Mutating a minibinder against a LytTr domain

The target was a LytTr DNA-binding domain-containing protein from Spirosoma endophyticum. The site comprised a strand surface (L25, Y28, Y30 and K37 through F41), loop residues D26 and P42, and the N-terminal stretch from M1 to P8.

Target sequence: MRKLKLSPKKLTAHQQAALVRLSSLDNYSYLHMNDGKAHLFPATLAQYESQLPTFIRIHRRHLINLDYVQEAVKTNSRQAHVTMLSGEKLPIAKRRITDVIPQLNLALSSRCWQTRQD

Starting binder: MSEMERRFVRIFRRFSLEELERMLERVADVINEVAESGLSKSDRKRMFDFLFAMYEALVEVIDEKEAQQ

The two are predicted to dock like this:
Amino acid sequence: MRKLKLSPKKLTAHQQAALVRLSSLDNYSYLHMNDGKAHLFPATLAQYESQLPTFIRIHRRHLINLDYVQEAVKTNSRQAHVTMLSGEKLPIAKRRITDVIPQLNLALSSRCWQTRQD
Amino acid sequence: MSEMERRFVRIFRRFSLEELERMLERVADVINEVAESGLSKSDRKRMFDFLFAMYEALVEVIDEKEAQQ
């Protein structure tokens, strides 16, 4: 069996760990997996956000897994983005910057600190 | 479960697990092709209603057959 079976009604812990980010298409969501494939399902980002409390909504079109974030960059008071481990850059919505940036920086600092700890 | 999904479940039960897994892969590919198409929002929705019913039915029958063995 070569194809990962996904169930949009429930995601296992292993599937959630492999889920890099979600993006929106109309009333549907793309689930972007760590193998580089994306799968479209008939639920909104808001619906998935309620099921994925450890993911962060950075934009009306983007819900991301903290484990796959490389950095968060605030260019100025109105512009910020996230760089994913893949190198992909995703915008942080202007109205979300003040809430999202501290959360990302805290999560990234904790991960970096843990990595350096002997 | 929708009535369309229930009808697909009945149809798919007669196929082998291997055939169903191949069908699931193909349906997922078609869903992505429709999502990336130049079709109108309403045309995509009509196709998605059909394709997602197929997808969910395939997952249901695959789960069912895996539980039997």
């Amino acid at each position: 069996m070569r194809k990962l079976k996904l169930s949009p009604k429930k995601l296992t812990a292993h599937q959630q760990a492999a889920l890099v980010r979600l993006s929106s298409l109309d009333n549907y969501s793309y689930l972007h997996m760590n193998d580089g494939k994306a799968h479209l399902f008939p639920a909104t980002l808001a619906q998935y956000e309620s099921q994925l409390p450890t993911f962060i909504r950075i934009h009306r079109r983007h819900l991301i897994n903290l484990d796959y974030v490389q950095e968060a960059v605030k260019t100025n008071s109105r512009q910020a983005h996230v760089t994913m481990l893949s190198g992909e850059k995703l915008p942080i919505a202007k109205r979300r910057i003040t809430d999202v940036i501290p959360q990302l920086n805290l999560a990234l600092s904790s991960r970096c600190w843990q990595t350096r700890q002997d | 479960m929708s009535e369309m999904e229930r009808r697909f479940v009945r149809i798919f039960r007669r196929f082998s697990l291997e055939e169903l897994e191949r069908m699931l892969e193909r349906v997922a590919d078609v869903i992505n092709e429709v999502a990336e198409s130049g079709l109108s929002k309403s045309d995509r929705k009509r196709m998605f209603d059909f394709l997602f019913a197929m997808y969910e039915a395939l997952v249901e029958v695959i789960d069912e057959k895996e539980a039997q063995q």

The 69-residue binder met this site with its second helix, which includes positions 21 to 36, and its third, which includes 41 to 66. All structures and effects on binding described here came from computation, not measurement. Each mutant was built on and compared with the template, meaning the best design up to that point.

1. For N32L, the predicted effect was an increase in binding. The asparagine had hydrogen-bonded to the backbone of target A38, whereas the leucine packed against target Y30, A38 and H39. Covering that ring and its neighbours with a nonpolar side chain was apparently worth more than the hydrogen bond. L32 entered the template.

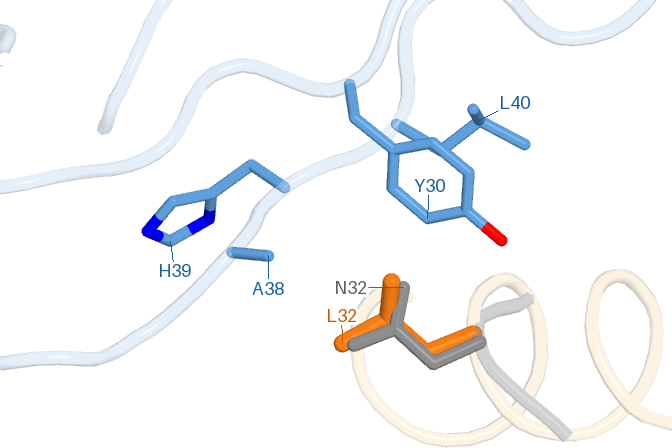
N32L beside target Y30, A38, H39 and L40, with the old side chain gray, the new one orange and target residues blue. Here and below, any dashes link polar atoms that lie close in one sampled model; the text counts only contacts that most of the models share.

2. When R44F and F48Y were introduced together, predicted binding declined sharply. In the template, R44 formed a salt bridge with target D26, and F48 lay against target Y28 and L40. The mutant could not be placed reliably, so neither change could be singled out.

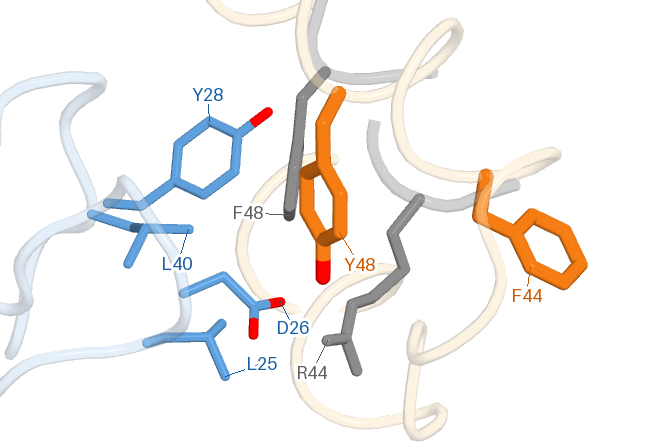
R44F and F48Y overlaid on the template pose, near target L25, D26, Y28 and L40.

3. The pair L24V and L32A greatly worsened modelled binding and left no dependable complex. L24 had rested against target K5, and L32 against target Y30, A38 and H39. Both changes shortened a contacting side chain, plausibly thinning the packing of helix 2 in two places.

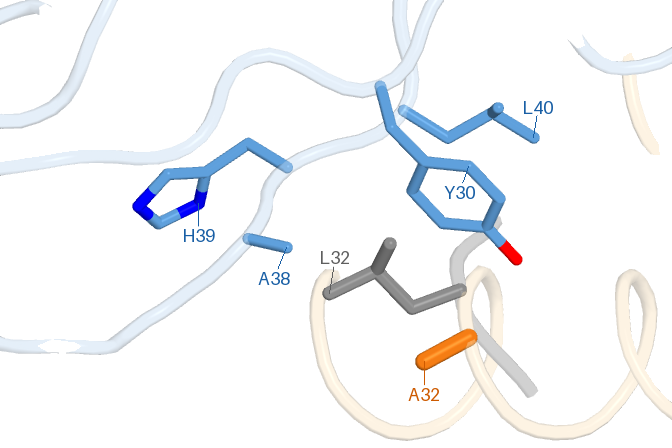
L32A with target Y30, A38, H39 and L40.

4. As a result of R44F and E56M, predicted affinity rose substantially. Position 44 gave up its salt bridge with target D26 to pack on target Y28 and L40, while M56 kept the glutamate's contact with target P8, now without a charge. Binder F48 extended its contacts to target F41 and P42, and binder E25 paired with target K37. Lost were the salt bridge from binder E21 to target R2 and the packing of binder K41 and F52 on target D26 and Y28, respectively. Both new side chains seemed well matched to nonpolar partners, though their shares of the gain were unknown. Both were carried forward.

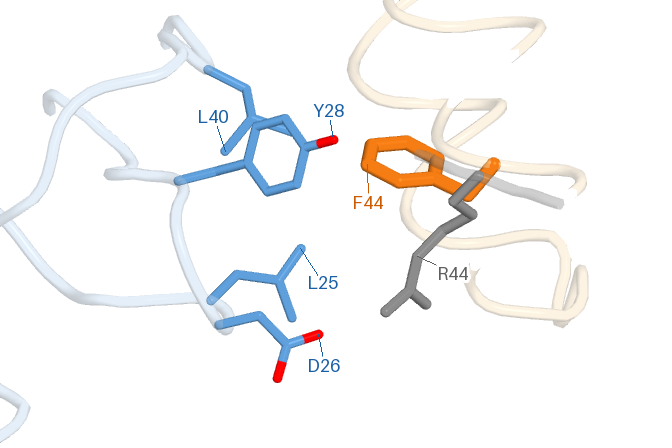
R44F with target L25, D26, Y28 and L40.

5. E36W with F48Y appeared to compromise predicted binding severely. E36 had made no consistent contact, whereas F48 sat among target Y28, L40, F41 and P42. With no trustworthy pose, the effect of the bulky tryptophan could not be separated from that of the added hydroxyl.

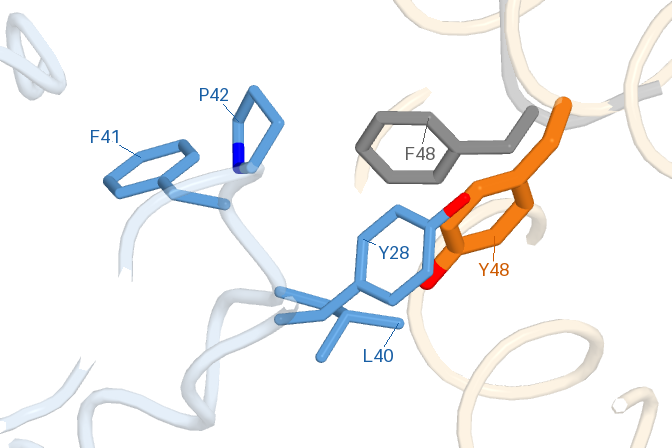
F48Y overlaid on the template pose, near target Y28, L40, F41 and P42.

6. The main point about L24I and D63W was that they greatly weakened the computed interaction. Both original residues had engaged target K5, L24 by packing and D63 by a salt bridge. Losing the charge or branching the side chain closer to the helix might have been responsible, but the mutant's placement was too uncertain to tell.

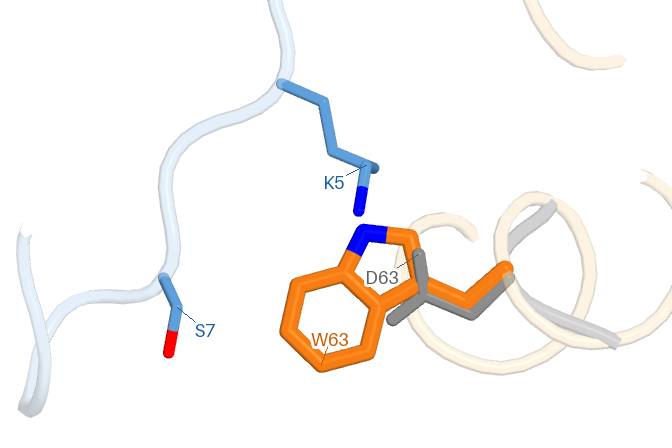
D63W overlaid on the template pose, near target K5 and S7.

7. For A28E and A35S, the predicted effect was a large decrease, with no settled binding mode. Binder A28 had only grazed target H39, and A35 had lightly touched target L25, Y30 and L40. Such close approaches may leave little room for polar groups, which are costly to bury without partners.

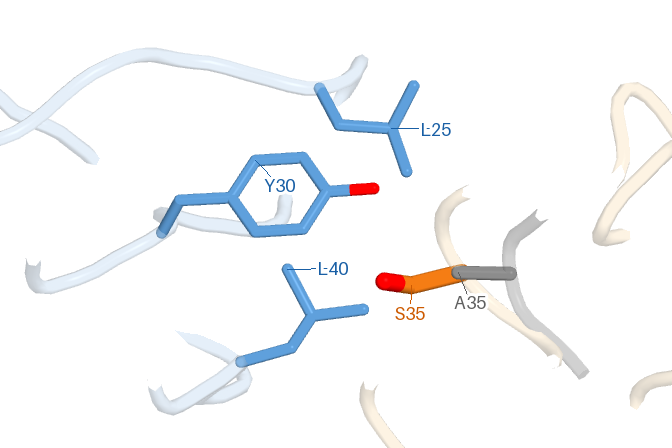
A35S overlaid on the template pose, near target L25, Y30 and L40.

8. When A35V was introduced alone, modelled binding fell steeply and the pose became unreliable. Valine might seem suited to target L25, Y30 and L40, which the alanine just reached. The result suggested instead that the gap was too tight, or that a beta-branched residue disturbed the helix.

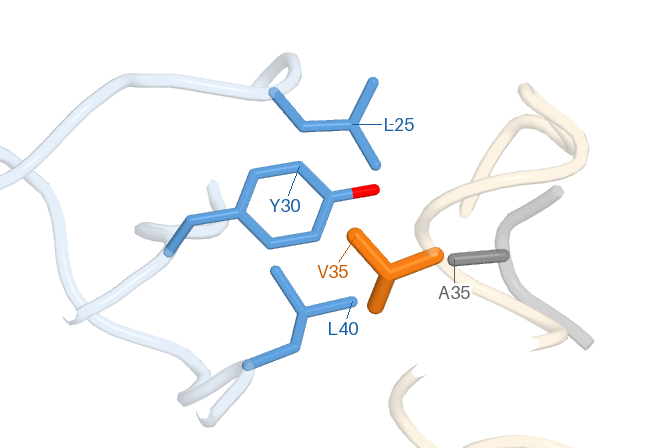
A35V overlaid on the template pose, near target L25, Y30 and L40.

9. The combination of F44R and D63E made predicted binding much worse. The restored arginine traded packing on target Y28 and L40 for its old salt bridge with target D26, and E63 only brushed target K5, where D63 had formed an ion pair. The surrounding gains and losses of contacts seen in mutant 4 reversed, although M56 remained. That pointed to position 44 as the source of the rearrangement, but D63E could have shared in the loss of affinity.

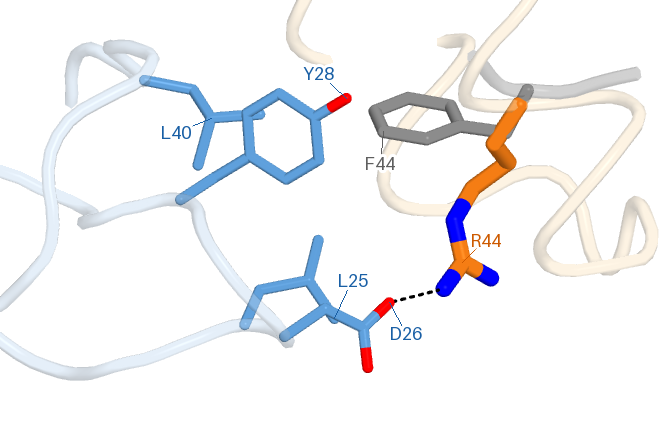
F44R with target L25, D26, Y28 and L40.

10. With E36A and F44H, expected affinity dropped markedly, and no convincing complex emerged. E36 had no regular partner, so suspicion fell on replacing F44 with a smaller, more polar ring against target Y28 and L40. The pairing left that unproven.

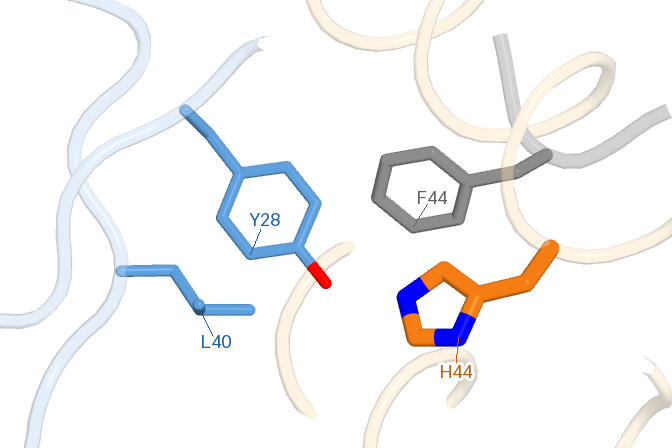
F44H with target Y28 and L40.

11. L24A appeared to reduce binding in the prediction. The leucine had packed on target K5, while the alanine kept no steady contact. Lysine offers a long hydrocarbon stem as well as a charge, and a methyl group was probably too short to reach it.

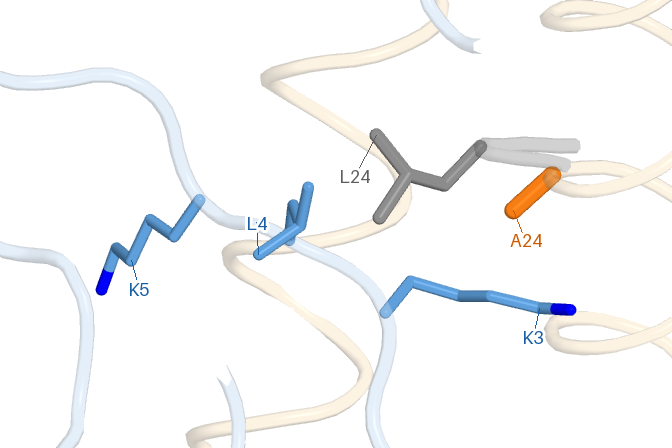
L24A with target K3, L4 and K5.

12. Together, E21V and F44L weakened the modelled interaction considerably. E21 had been at the edge of contact with target R2, and F44 had covered target Y28 and L40. No credible pose remained, so the idea that leucine could not stand in for the flat ring was only an inference.

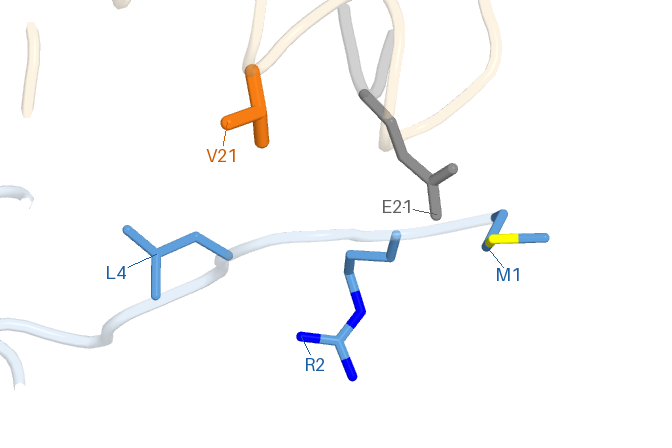
E21V overlaid on the template pose, near target M1, R2 and L4.

13. For K45Y, the computed effect was a large decrease. The lysine had scarcely met target Y28, whereas the tyrosine packed on it and hydrogen-bonded to target D26. These seemingly better contacts did not explain the result.

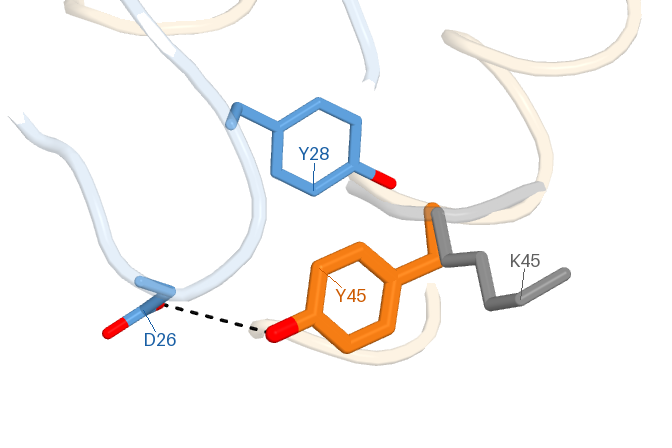
K45Y with target D26 and Y28.

14. When F48M was introduced, predicted binding declined sharply. The phenylalanine had spanned target Y28, L40, F41 and P42, but methionine retained only Y28. Binder F52 left target P8 and picked up Y28 and L40, binder K41 lost a salt bridge with target D26, and binder I62 came off target K5. A renewed salt bridge from binder E21 to target R2 did not compensate. A rigid ring at 48 seemed to keep its neighbours in register as well as cover the surface.

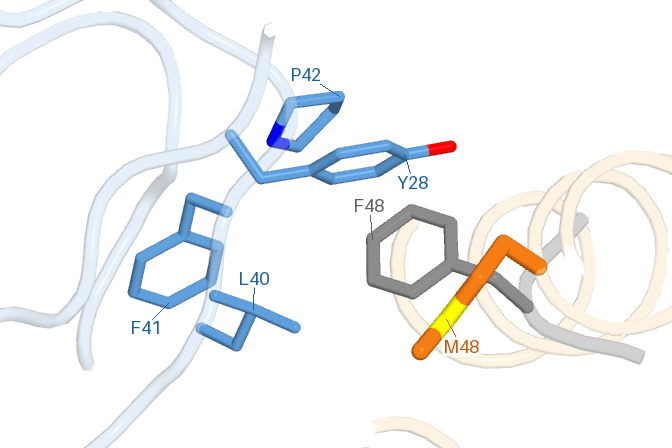
F48M with target Y28, L40, F41 and P42.

15. The pair F52H and I62L left computed binding far poorer and the binder's position uncertain. F52 had contacted target P8, F41 and P42, and I62 had lain along target K5. Histidine is a less natural partner for that nonpolar cluster, though the change at 62 could also have mattered.

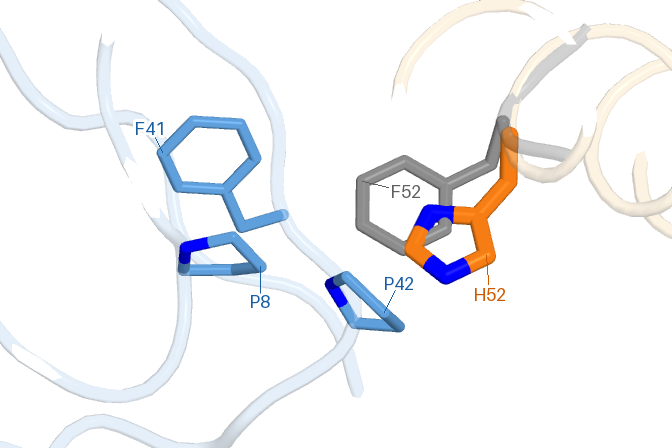
F52H overlaid on the template pose, near target P8, F41 and P42.

16. As a result of V59M and I62W, predicted affinity decreased greatly. Both original side chains had packed on target K5, and both replacements were larger. Crowding was a reasonable guess, but there was no reliable structure to check it against.

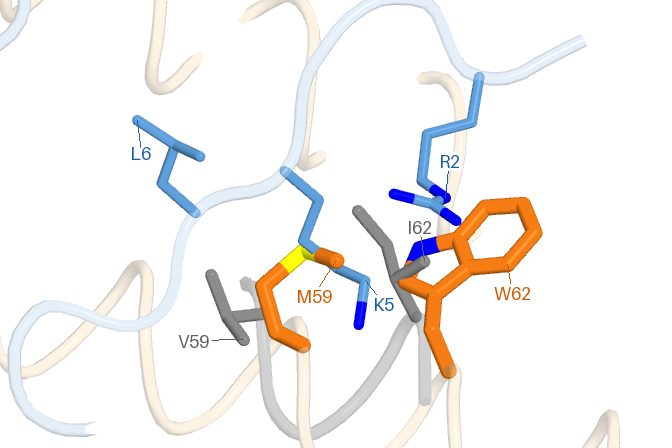
V59M and I62W overlaid on the template pose, near target R2, K5 and L6.

17. F44Y with E66P appeared to damage modelled binding badly, yielding no well-defined complex. The first change added a hydroxyl to the ring facing target Y28 and L40. The second removed the salt bridge that E66 by then made with target R2, and put a proline into helix 3. Either could have been responsible.

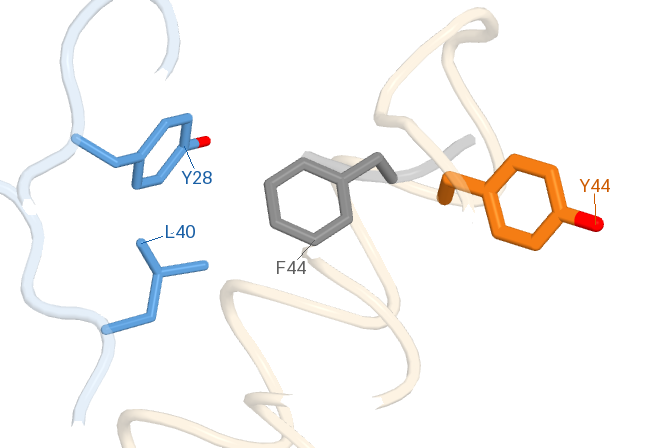
F44Y overlaid on the template pose, near target Y28 and L40.

18. L32V and K45Q weakened the predicted interaction by a wide margin. Position 32 left target Y30, A38 and H39 and packed on target L4 instead, while position 45 went from glancing contact with target Y28 to a hydrogen bond with target N27. The switch of partners suggested that the binder had shifted, perhaps because valine could not fill the leucine's place.

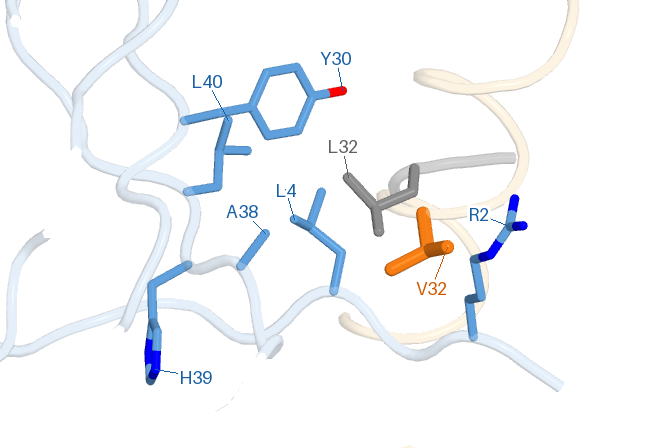
L32V with target R2, L4, Y30, A38, H39 and L40.

19. For F48Y and E66W, the predicted effect was an increase in binding. Y48 kept the packing on target Y28, L40 and P42, lost that on F41, and added a hydrogen bond to the L40 backbone. W66 replaced the salt bridge to target R2 with packing on M1 and R2. The charges regrouped, with binder D63 moving from target K5 to R2, and binder E21 packing and pairing with K5. Since F48Y had also been in mutants 2 and 5, its value may have depended on the accompanying residues, and neither change could claim the gain alone. Both were kept.

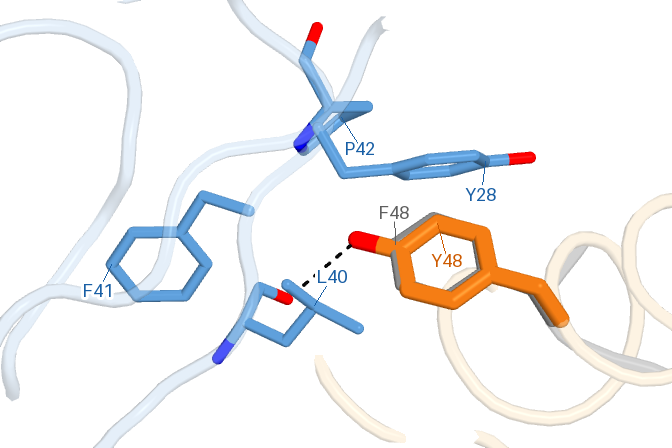
F48Y with target Y28, L40, F41 and P42.

Mutant 19 was the best design overall, carrying N32L, R44F, F48Y, E56M and E66W. Its interface was modelled with confidence, and its predicted binding was far better than that of the starting binder.

Final binder: MSEMERRFVRIFRRFSLEELERMLERVADVILEVAESGLSKSDFKRMYDFLFAMYMALVEVIDEKWAQQ

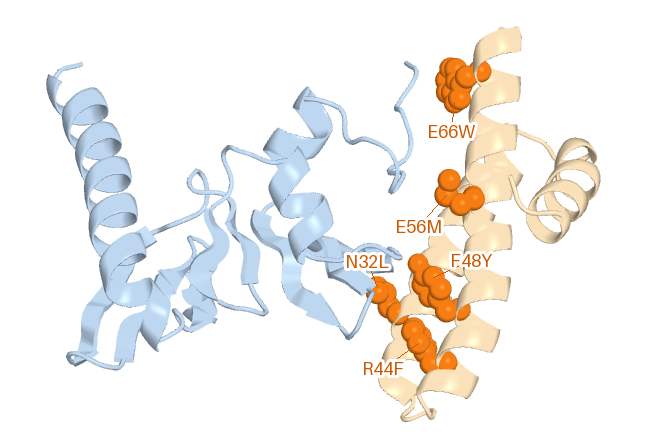
The final complex, with the target pale blue, the binder pale orange and side chains that differ from the start as orange spheres.

Across the strand face, the predictions favored nonpolar coverage: leucine at binder position 32 against target Y30, A38 and H39, and aromatic rings at 44, 48 and 52 over target Y28, L40, F41 and P42. The best design used phenylalanine at 44 and 52, and a tyrosine at 48 that also reached the target backbone. Along the target's N-terminal stretch, they favored leucine at 24 against K5, where binder V59 and I62 also packed. Binder Y55 hydrogen-bonded to the backbone of target L6, while M56 and W66, each tested only in a pair, covered target P8 and the M1–R2 end. Around this packing, binder E21, E25, K41 and D63 complemented the charges of target K5, K37, D26 and R2, respectively.

The clearest things to avoid, from single changes, were alanine at 24, valine at 35, tyrosine at 45 and methionine at 48. Paired changes argued more tentatively against shortening L32, replacing F44 or F52, and enlarging V59 and I62. On the whole, the predictions favored side chains sized to their patch of the target, and an extra polar contact alone was no guarantee of improvement.